The target was a 3'-5' exoribonuclease from Marinomonas: MKVIVTDIETKDTLQTAVILSIGAVVVDTDTLTIGETFYCVMDENQPGRTVSESTMVWWEKQKKENPEAWSAAFPRYSMTFLKEGLNIFKEWIEETGIKRPQVFGNGPEFDNMILEHAFKTELGRSAPWDFGSNQSIRTAVLFGRELLGINPKYELSFEGCQHIAISDALHEARTLIEILKAFKGALKTEVAA

The starting design was a 63-residue minibinder: MKTPREAIKEFRKLAKKVAEEENGELLDPSLIFYNDDDGLVAEGEFIVKKDGKKKVYKKKYKR

This is the structural model for those sequences.
Amino acid sequence: MKVIVTDIETKDTLQTAVILSIGAVVVDTDTLTIGETFYCVMDENQPGRTVSESTMVWWEKQKKENPEAWSAAFPRYSMTFLKEGLNIFKEWIEETGIKRPQVFGNGPEFDNMILEHAFKTELGRSAPWDFGSNQSIRTAVLFGRELLGINPKYELSFEGCQHIAISDALHEARTLIEILKAFKGALKTEVAA
Amino acid sequence: MKTPREAIKEFRKLAKKVAEEENGELLDPSLIFYNDDDGLVAEGEFIVKKDGKKKVYKKKYKR
């Protein structure tokens, strides 16, 4: 099946967080391949959405230690309001043709819940996936570690720039693929034995 | 581009058409949305692989 892996960058950890960017990746769980990708950066001026001091301290640290990630999150010129960015993301999901997509966050209590809240408040509608379709990269990682003794999140080399939403989403997607690959390999070994 | 949806559709159509015309395999279609001084921009990138060689294609959509 085809699923969506998403990652966001924010200015808070509450559901009301200012959302700076959305990254998303289509993963084919049958062929174990990366498909289409999406990336959108929004204007940080989002009336009614929240900013936490601890998150902004973390971003100030990134400004010094990882300036590429900071520059991607806080571009000099941004004209895309949150409402438009969410609608573009919705349209991108729809154009994939994936029916009732499974959407993986890292975990969904952060990425998916913040997005779902934003869809409701900004567009007056639910996110373009079912409530029961929220899935967790963290849970897949836990099972990979505990059942198969692998930890591809930390074992795979990171491609791109850490803390850029699309780079993180791609890394999460590759992590998911390695975990699924290992489960499928273990099942084949059990059957053959 | 008139709308983001039109950019998404046109990019997918372009990527498939170029891969077909080159008689190659379409890889890694990627679409990025951001703002510049003139408004919303969509940048697309994809790869066509033929006979072990990869070619990178880029397309920019602006209003």
């Amino acid at each position: 099946m085809k699923v969506i892996v998403t990652d966001i960058e924010t200015k808070d950890t509450l559901q009301t967080a200012v959302i700076l960017s959305i990254g998303a990746v289509v993963v084919d769980t049958d062929t174990l391949t990366i498909g289409e990708t999406f990336y959108c950066v929004m204007d940080e001026n989002q009336p009614g959405r929240t900013v936490s001091e601890s998150t902004m301290v973390w971003w100030e640290k990134q400004k010094k230690e990882n300036p590429e990630a900071w520059s991607a999150a806080f571009p000099r010129y941004s004209m895309t309001f949150l409402k438009e960015g969410l609608n573009i993301f919705k349209e991108w999901i729809e154009e994939t043709g994936i029916k009732r997509p499974q959407v993986f966050g890292n975990g969904p209590e952060f990425d998916n819940m913040i997005l779902e809240h934003a869809f409701k408040t900004e567009l007056g509608r639910s996110a373009p996936w079912d409530f029961g379709s929220n899935q967790s990269i963290r849970t897949a990682v836990l099972f990979g570690r505990e059942l198969l003794g692998i930890n591809p999140k930390y074992e795979l080399s990171f491609e791109g720039c850490q803390h850029i939403a699309i780079s993180d989403a791609l890394h999460e997607a590759r992590t998911l693929i390695e975990i699924l690959k290992a489960f499928k390999g273990a099942l084949k070994t059990e059957v053959a034995a | 581009m008139k709308t983001p949806r039109e950019a998404i559709k046109e990019f997918r159509k372009l990527a498939k058409k170029v891969a077909e015309e080159e008689n190659g395999e379409l890889l890694d279609p990627s679409l990025i949305f951001y703002n510049d001084d003139d408004g919303l921009v969509a940048e697309g990138e994809f790869i066509v692989k033929k006979d072990g060689k990869k070619k990178v294609y880029k397309k920019k959509y602006k209003r």

The site comprised a target strand (Gly35 to Val41), a loop (Tyr77 to Thr80), and a helix carrying hydrophobic Ile88 and Trp92 beside acidic Glu91, Glu94 and Glu95. The binder paired its second strand with the target strand and laid its first helix against the target helix. All structures and outcomes here came from computational predictions assessed at the interface, and none was measured. Each variant was built on the current lead, the best design so far, and compared with it.

P4I replaced a proline in the binder's first helix that rested against target Ile88. Predicted binding after P4I was worse than that of the starting design. The variant could not be placed reliably on the target, but proline's compact ring may have fitted this spot better than a branched side chain.

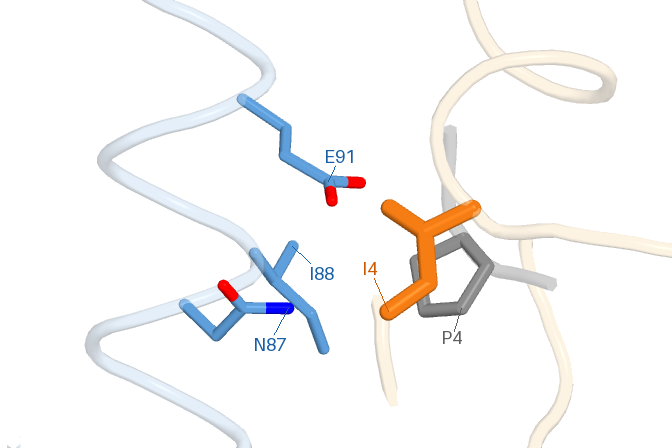
P4I beside target Asn87, Ile88 and Glu91, with the old side chain gray, the new one orange and target residues blue. In every panel, a dashed line is a polar contact in that particular model; the text follows the consensus of the predictions, so the two can differ.

I32D+F33L altered the binder's pairing strand. Ile32 had leaned on target Tyr39, while Phe33 contacted target Phe38, Cys40 and Ile88 and shared a backbone hydrogen bond with Tyr39. Following these substitutions, the modelled complex was far less stable. No dependable arrangement emerged. A charge against Tyr39, the loss of the binder's aromatic ring, or both could have been responsible.

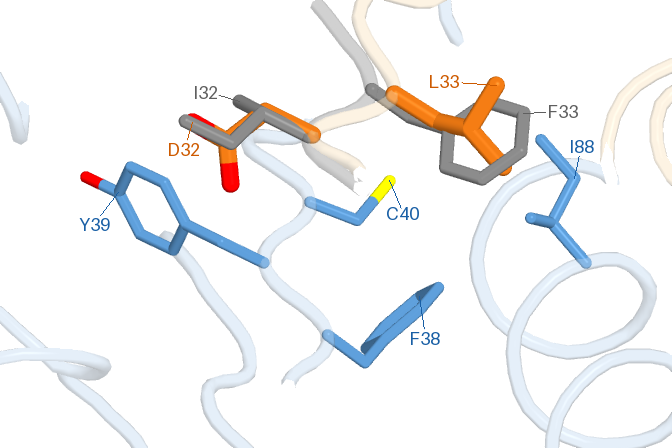
I32D+F33L laid onto the earlier pose, with target Phe38, Tyr39, Cys40 and Ile88.

N35D+L40D introduced two carboxylates. Binder Asn35, on the second strand, had lain against target Ser78, Met79 and Thr80, hydrogen bonding to the last, and Leu40, on the third strand, had touched target Ile88. The short version: likely much worse binding. The new contacts were uncertain, though added negative charge plausibly suited neither a hydrophobic patch nor its acidic surroundings.

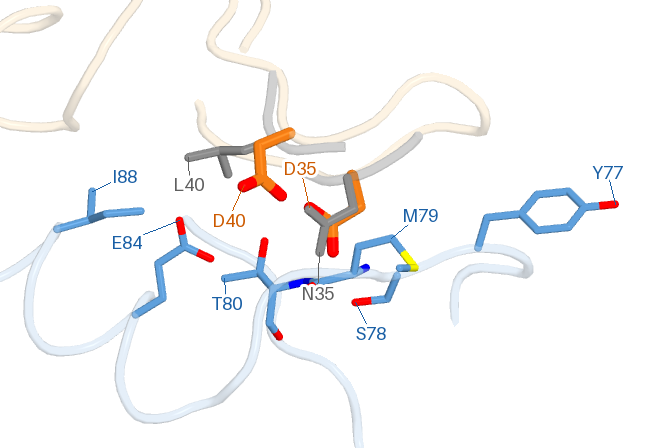
N35D+L40D laid onto the earlier pose, with target Tyr77 to Thr80, Glu84 and Ile88.

D36M modified a binder loop residue that only grazed target Tyr77, and predicted affinity fell. The variant had no trustworthy placement, and so slight an original contact did not explain the loss.

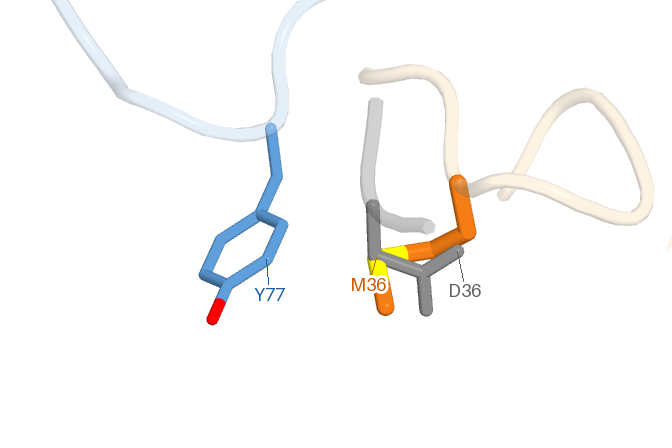
D36M beside target Tyr77.

L31V+D36T changed that same aspartate along with binder Leu31, whose backbone hydrogen bonded to target Thr37 and Tyr39. The pair made for a far worse predicted binder. Its position on the target was unresolved. Valine can form the same backbone bonds, so the contacts offered no clear cause.

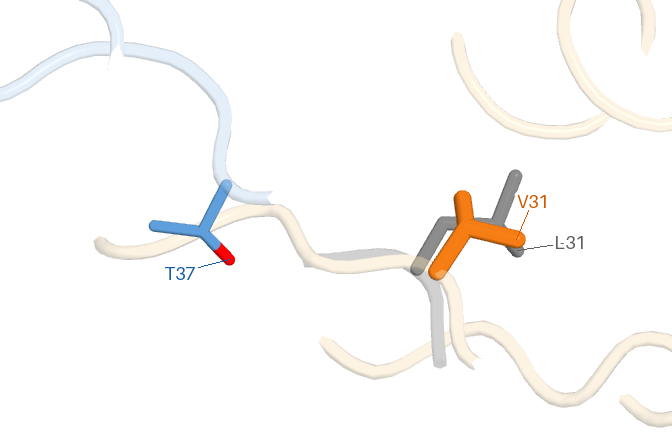
L31V beside target Thr37.

L31G removed the side chain from that strand-pairing leucine altogether. Computed binding was far worse than that of the current lead. No reliable complex was obtained; glycine's flexibility may have loosened the strand that presented the hydrogen bonds.

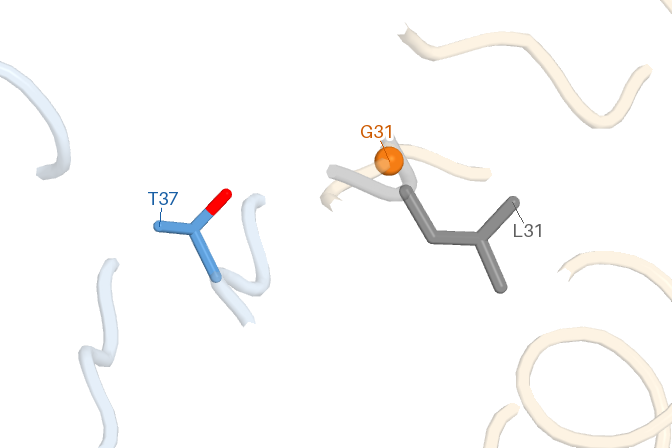
L31G laid onto the earlier pose, with target Thr37.

I8L exchanged isomers in the binder helix, where Ile8 nestled among target Glu91, Trp92 and Glu95. Following I8L, the predicted complex was far less stable. Its geometry was uncertain, but with size and hydrophobicity nearly unchanged, side-chain shape probably mattered.

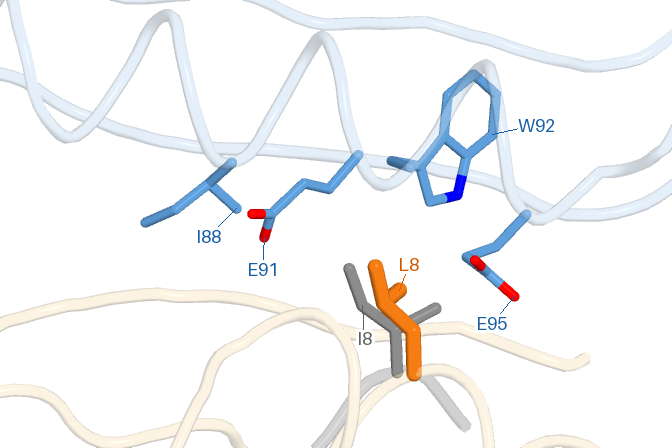
I8L among target Ile88, Glu91, Trp92 and Glu95.

R5Q+L40R replaced binder Arg5, a helix residue that formed salt bridges with target Glu91, Glu94 and Glu95 while lying near the like-charged Lys90, and binder Leu40, the neighbour of target Ile88. In short, binding was likely worse. New contacts could not be assigned. Neutral glutamine cannot form salt bridges, and arginine is an awkward partner for isoleucine, so either change may have hurt.

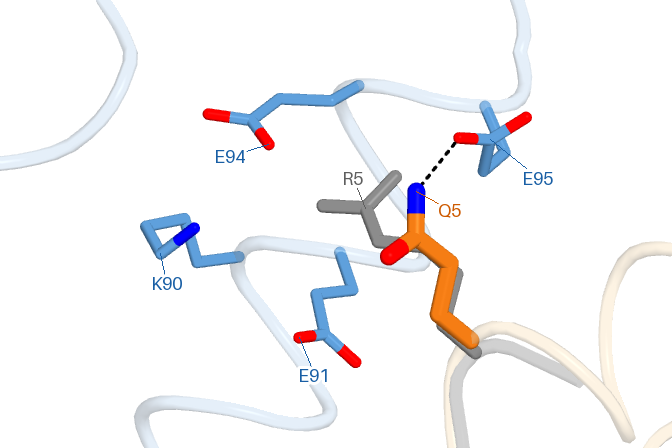
R5Q with target Lys90, Glu91, Glu94 and Glu95.

R5H+L40M modified the same two contacts, with the target's glutamates and Ile88, and expected affinity fell. Again the placement was unreliable. Methionine kept position 40 hydrophobic, whereas histidine is mostly uncharged at neutral pH, making the loss of Arg5 a shared suspect, although it was never tested alone.

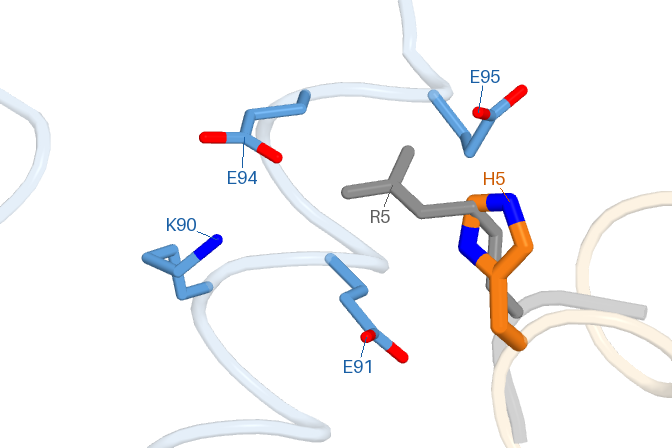
R5H with target Lys90, Glu91, Glu94 and Glu95.

L31I+I32V returned to the binder strand, where Leu31 paired with target Thr37 and Tyr39 and Ile32 lay against Tyr39. Together they made for a better predicted binder, which became the current lead. Ile31 kept the backbone bonds and added contact with target Phe38, while Val32 still met Tyr39. The added packing or valine's strong preference for strands may have helped, but their contributions could not be separated.

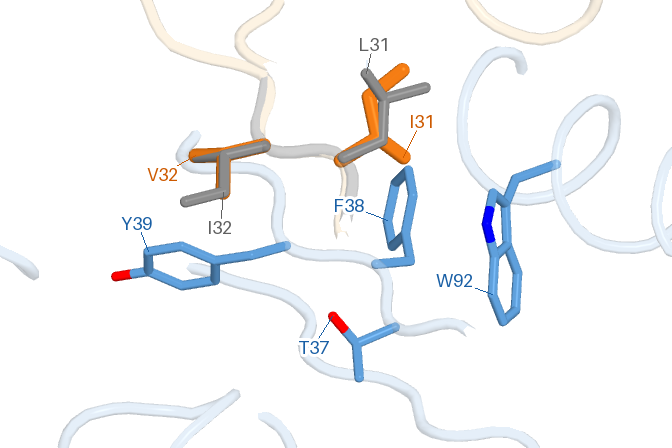
L31I+I32V with target Thr37, Phe38, Tyr39 and Trp92.

K9H+L40S replaced binder Lys9, which reached from the helix to target Glu95, and binder Leu40, now only brushing target Thr80, Glu84 and Ile88. Predicted binding was far worse than that of the current lead. No convincing arrangement was found. Losing positive charge near the acidic helix may have been costly, as may losing a leucine that could have supported the binder's own fold.

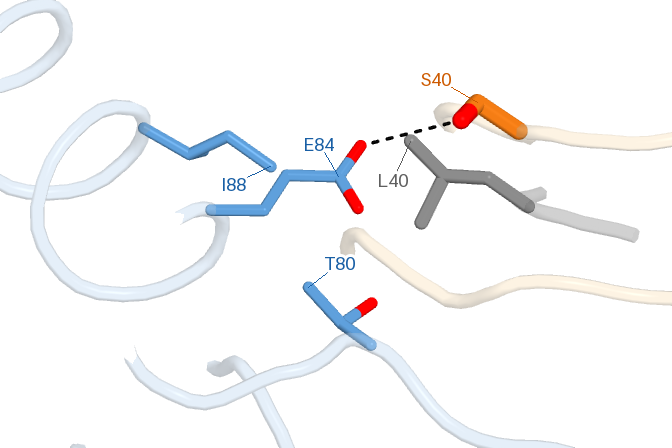
L40S with target Thr80, Glu84 and Ile88.

N35S shortened the binder residue that touched target Met79 and Thr80 and hydrogen bonded to Thr80. Following N35S, the modelled complex was more stable, and the substitution was carried forward. Ser35 retained a bond to Thr80 and gained hydrogen bonds to the backbone of both target residues. Its short, hydroxyl-bearing side chain apparently suited a close approach to the loop.

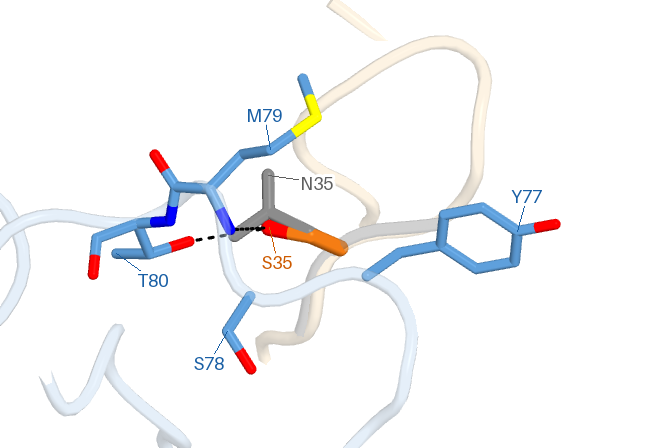
N35S beside target Tyr77, Ser78, Met79 and Thr80.

R5Q+P29A changed the binder's salt-bridging arginine and its loop residue Pro29, which contacted target Glu36 and shared a backbone hydrogen bond with Thr37. The short version: likely far worse binding. The variant lacked a dependable placement. Lost salt bridges again offered an explanation, and alanine may also have made the approach to the pairing strand more flexible.

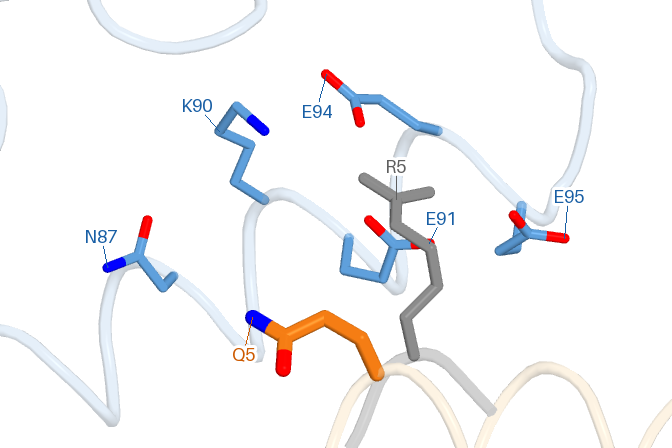
R5Q with target Asn87, Lys90, Glu91, Glu94 and Glu95.

D36M+G39F modified the binder loop, where Asp36 lightly touched target Tyr77 and Met79, and Gly39 skimmed Met79. Predicted affinity fell sharply. Met36 merely grazed Tyr77, Phe39 found no consistent partner, and binder Ile31 lost its contact with target Phe38. Aspartate and glycine often suit turns, so replacing them may have disturbed the adjoining strands.

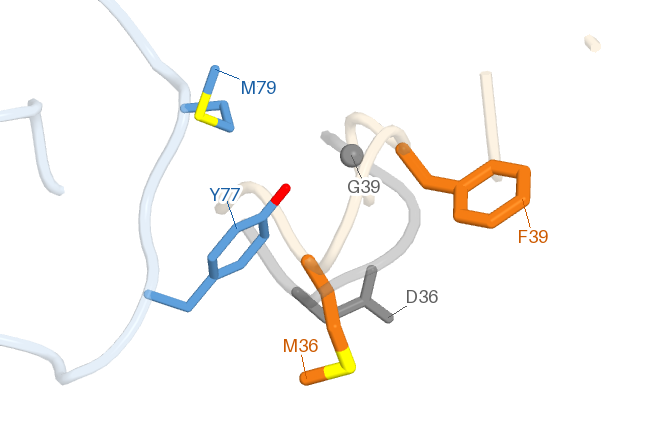
D36M+G39F with target Tyr77 and Met79.

I31L+I47T restored leucine where binder Ile31 had paired with target Thr37 and Tyr39 and touched Phe38, and replaced Ile47, a third-strand binder residue without lasting target contact. This made for a better predicted binder, and both substitutions were kept. Leu31 preserved the backbone bonds but gave up Phe38, Thr47 still had no regular partner, and binder Lys9 gained a salt bridge to target Glu95. A subtle repositioning may have helped, though the local contacts did not explain the gain. Packing between position 31 and Phe38 was evidently dispensable.

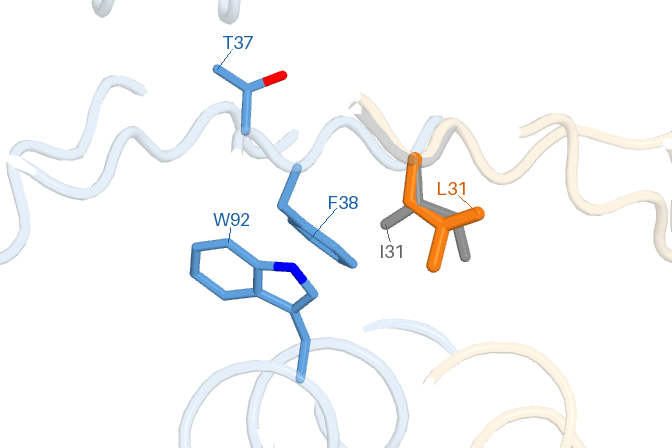
I31L with target Thr37, Phe38 and Trp92.

The best design overall carried I32V+N35S+I47T and was predicted to bind far better than the start: MKTPREAIKEFRKLAKKVAEEENGELLDPSLVFYSDDDGLVAEGEFTVKKDGKKKVYKKKYKR

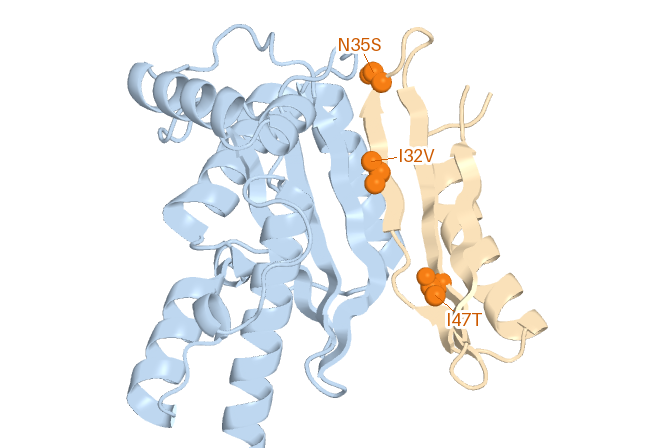
The final complex, with the target pale blue, the binder pale orange and the side chains of I32V+N35S+I47T as orange spheres.

For this target, the predictions favored a binder strand whose backbone paired with target Thr37, Tyr39 and Val41. On the binder, that meant retaining Pro29, with leucine or isoleucine at 31, a branched hydrophobic residue such as valine at 32, and aromatic Phe33 against target Phe38, Cys40 and Ile88. A small hydrogen-bonding serine at binder position 35 suited the target loop, and was the only improvement isolated by a single substitution.

Along the binder helix, the predictions favored compact Pro4, the particular shape of Ile8, and positive side chains facing the target's glutamates: Arg5, Lys9 and the untested Arg12, which bridged to target Glu36. Binder Leu40 remained beside target Ile88. They disfavored glycine at binder position 31 and methionine at 36 and, on evidence from paired substitutions only, new acidic residues on the binder strands, loss of the helix's positive charges, and bulk in place of binder Gly39.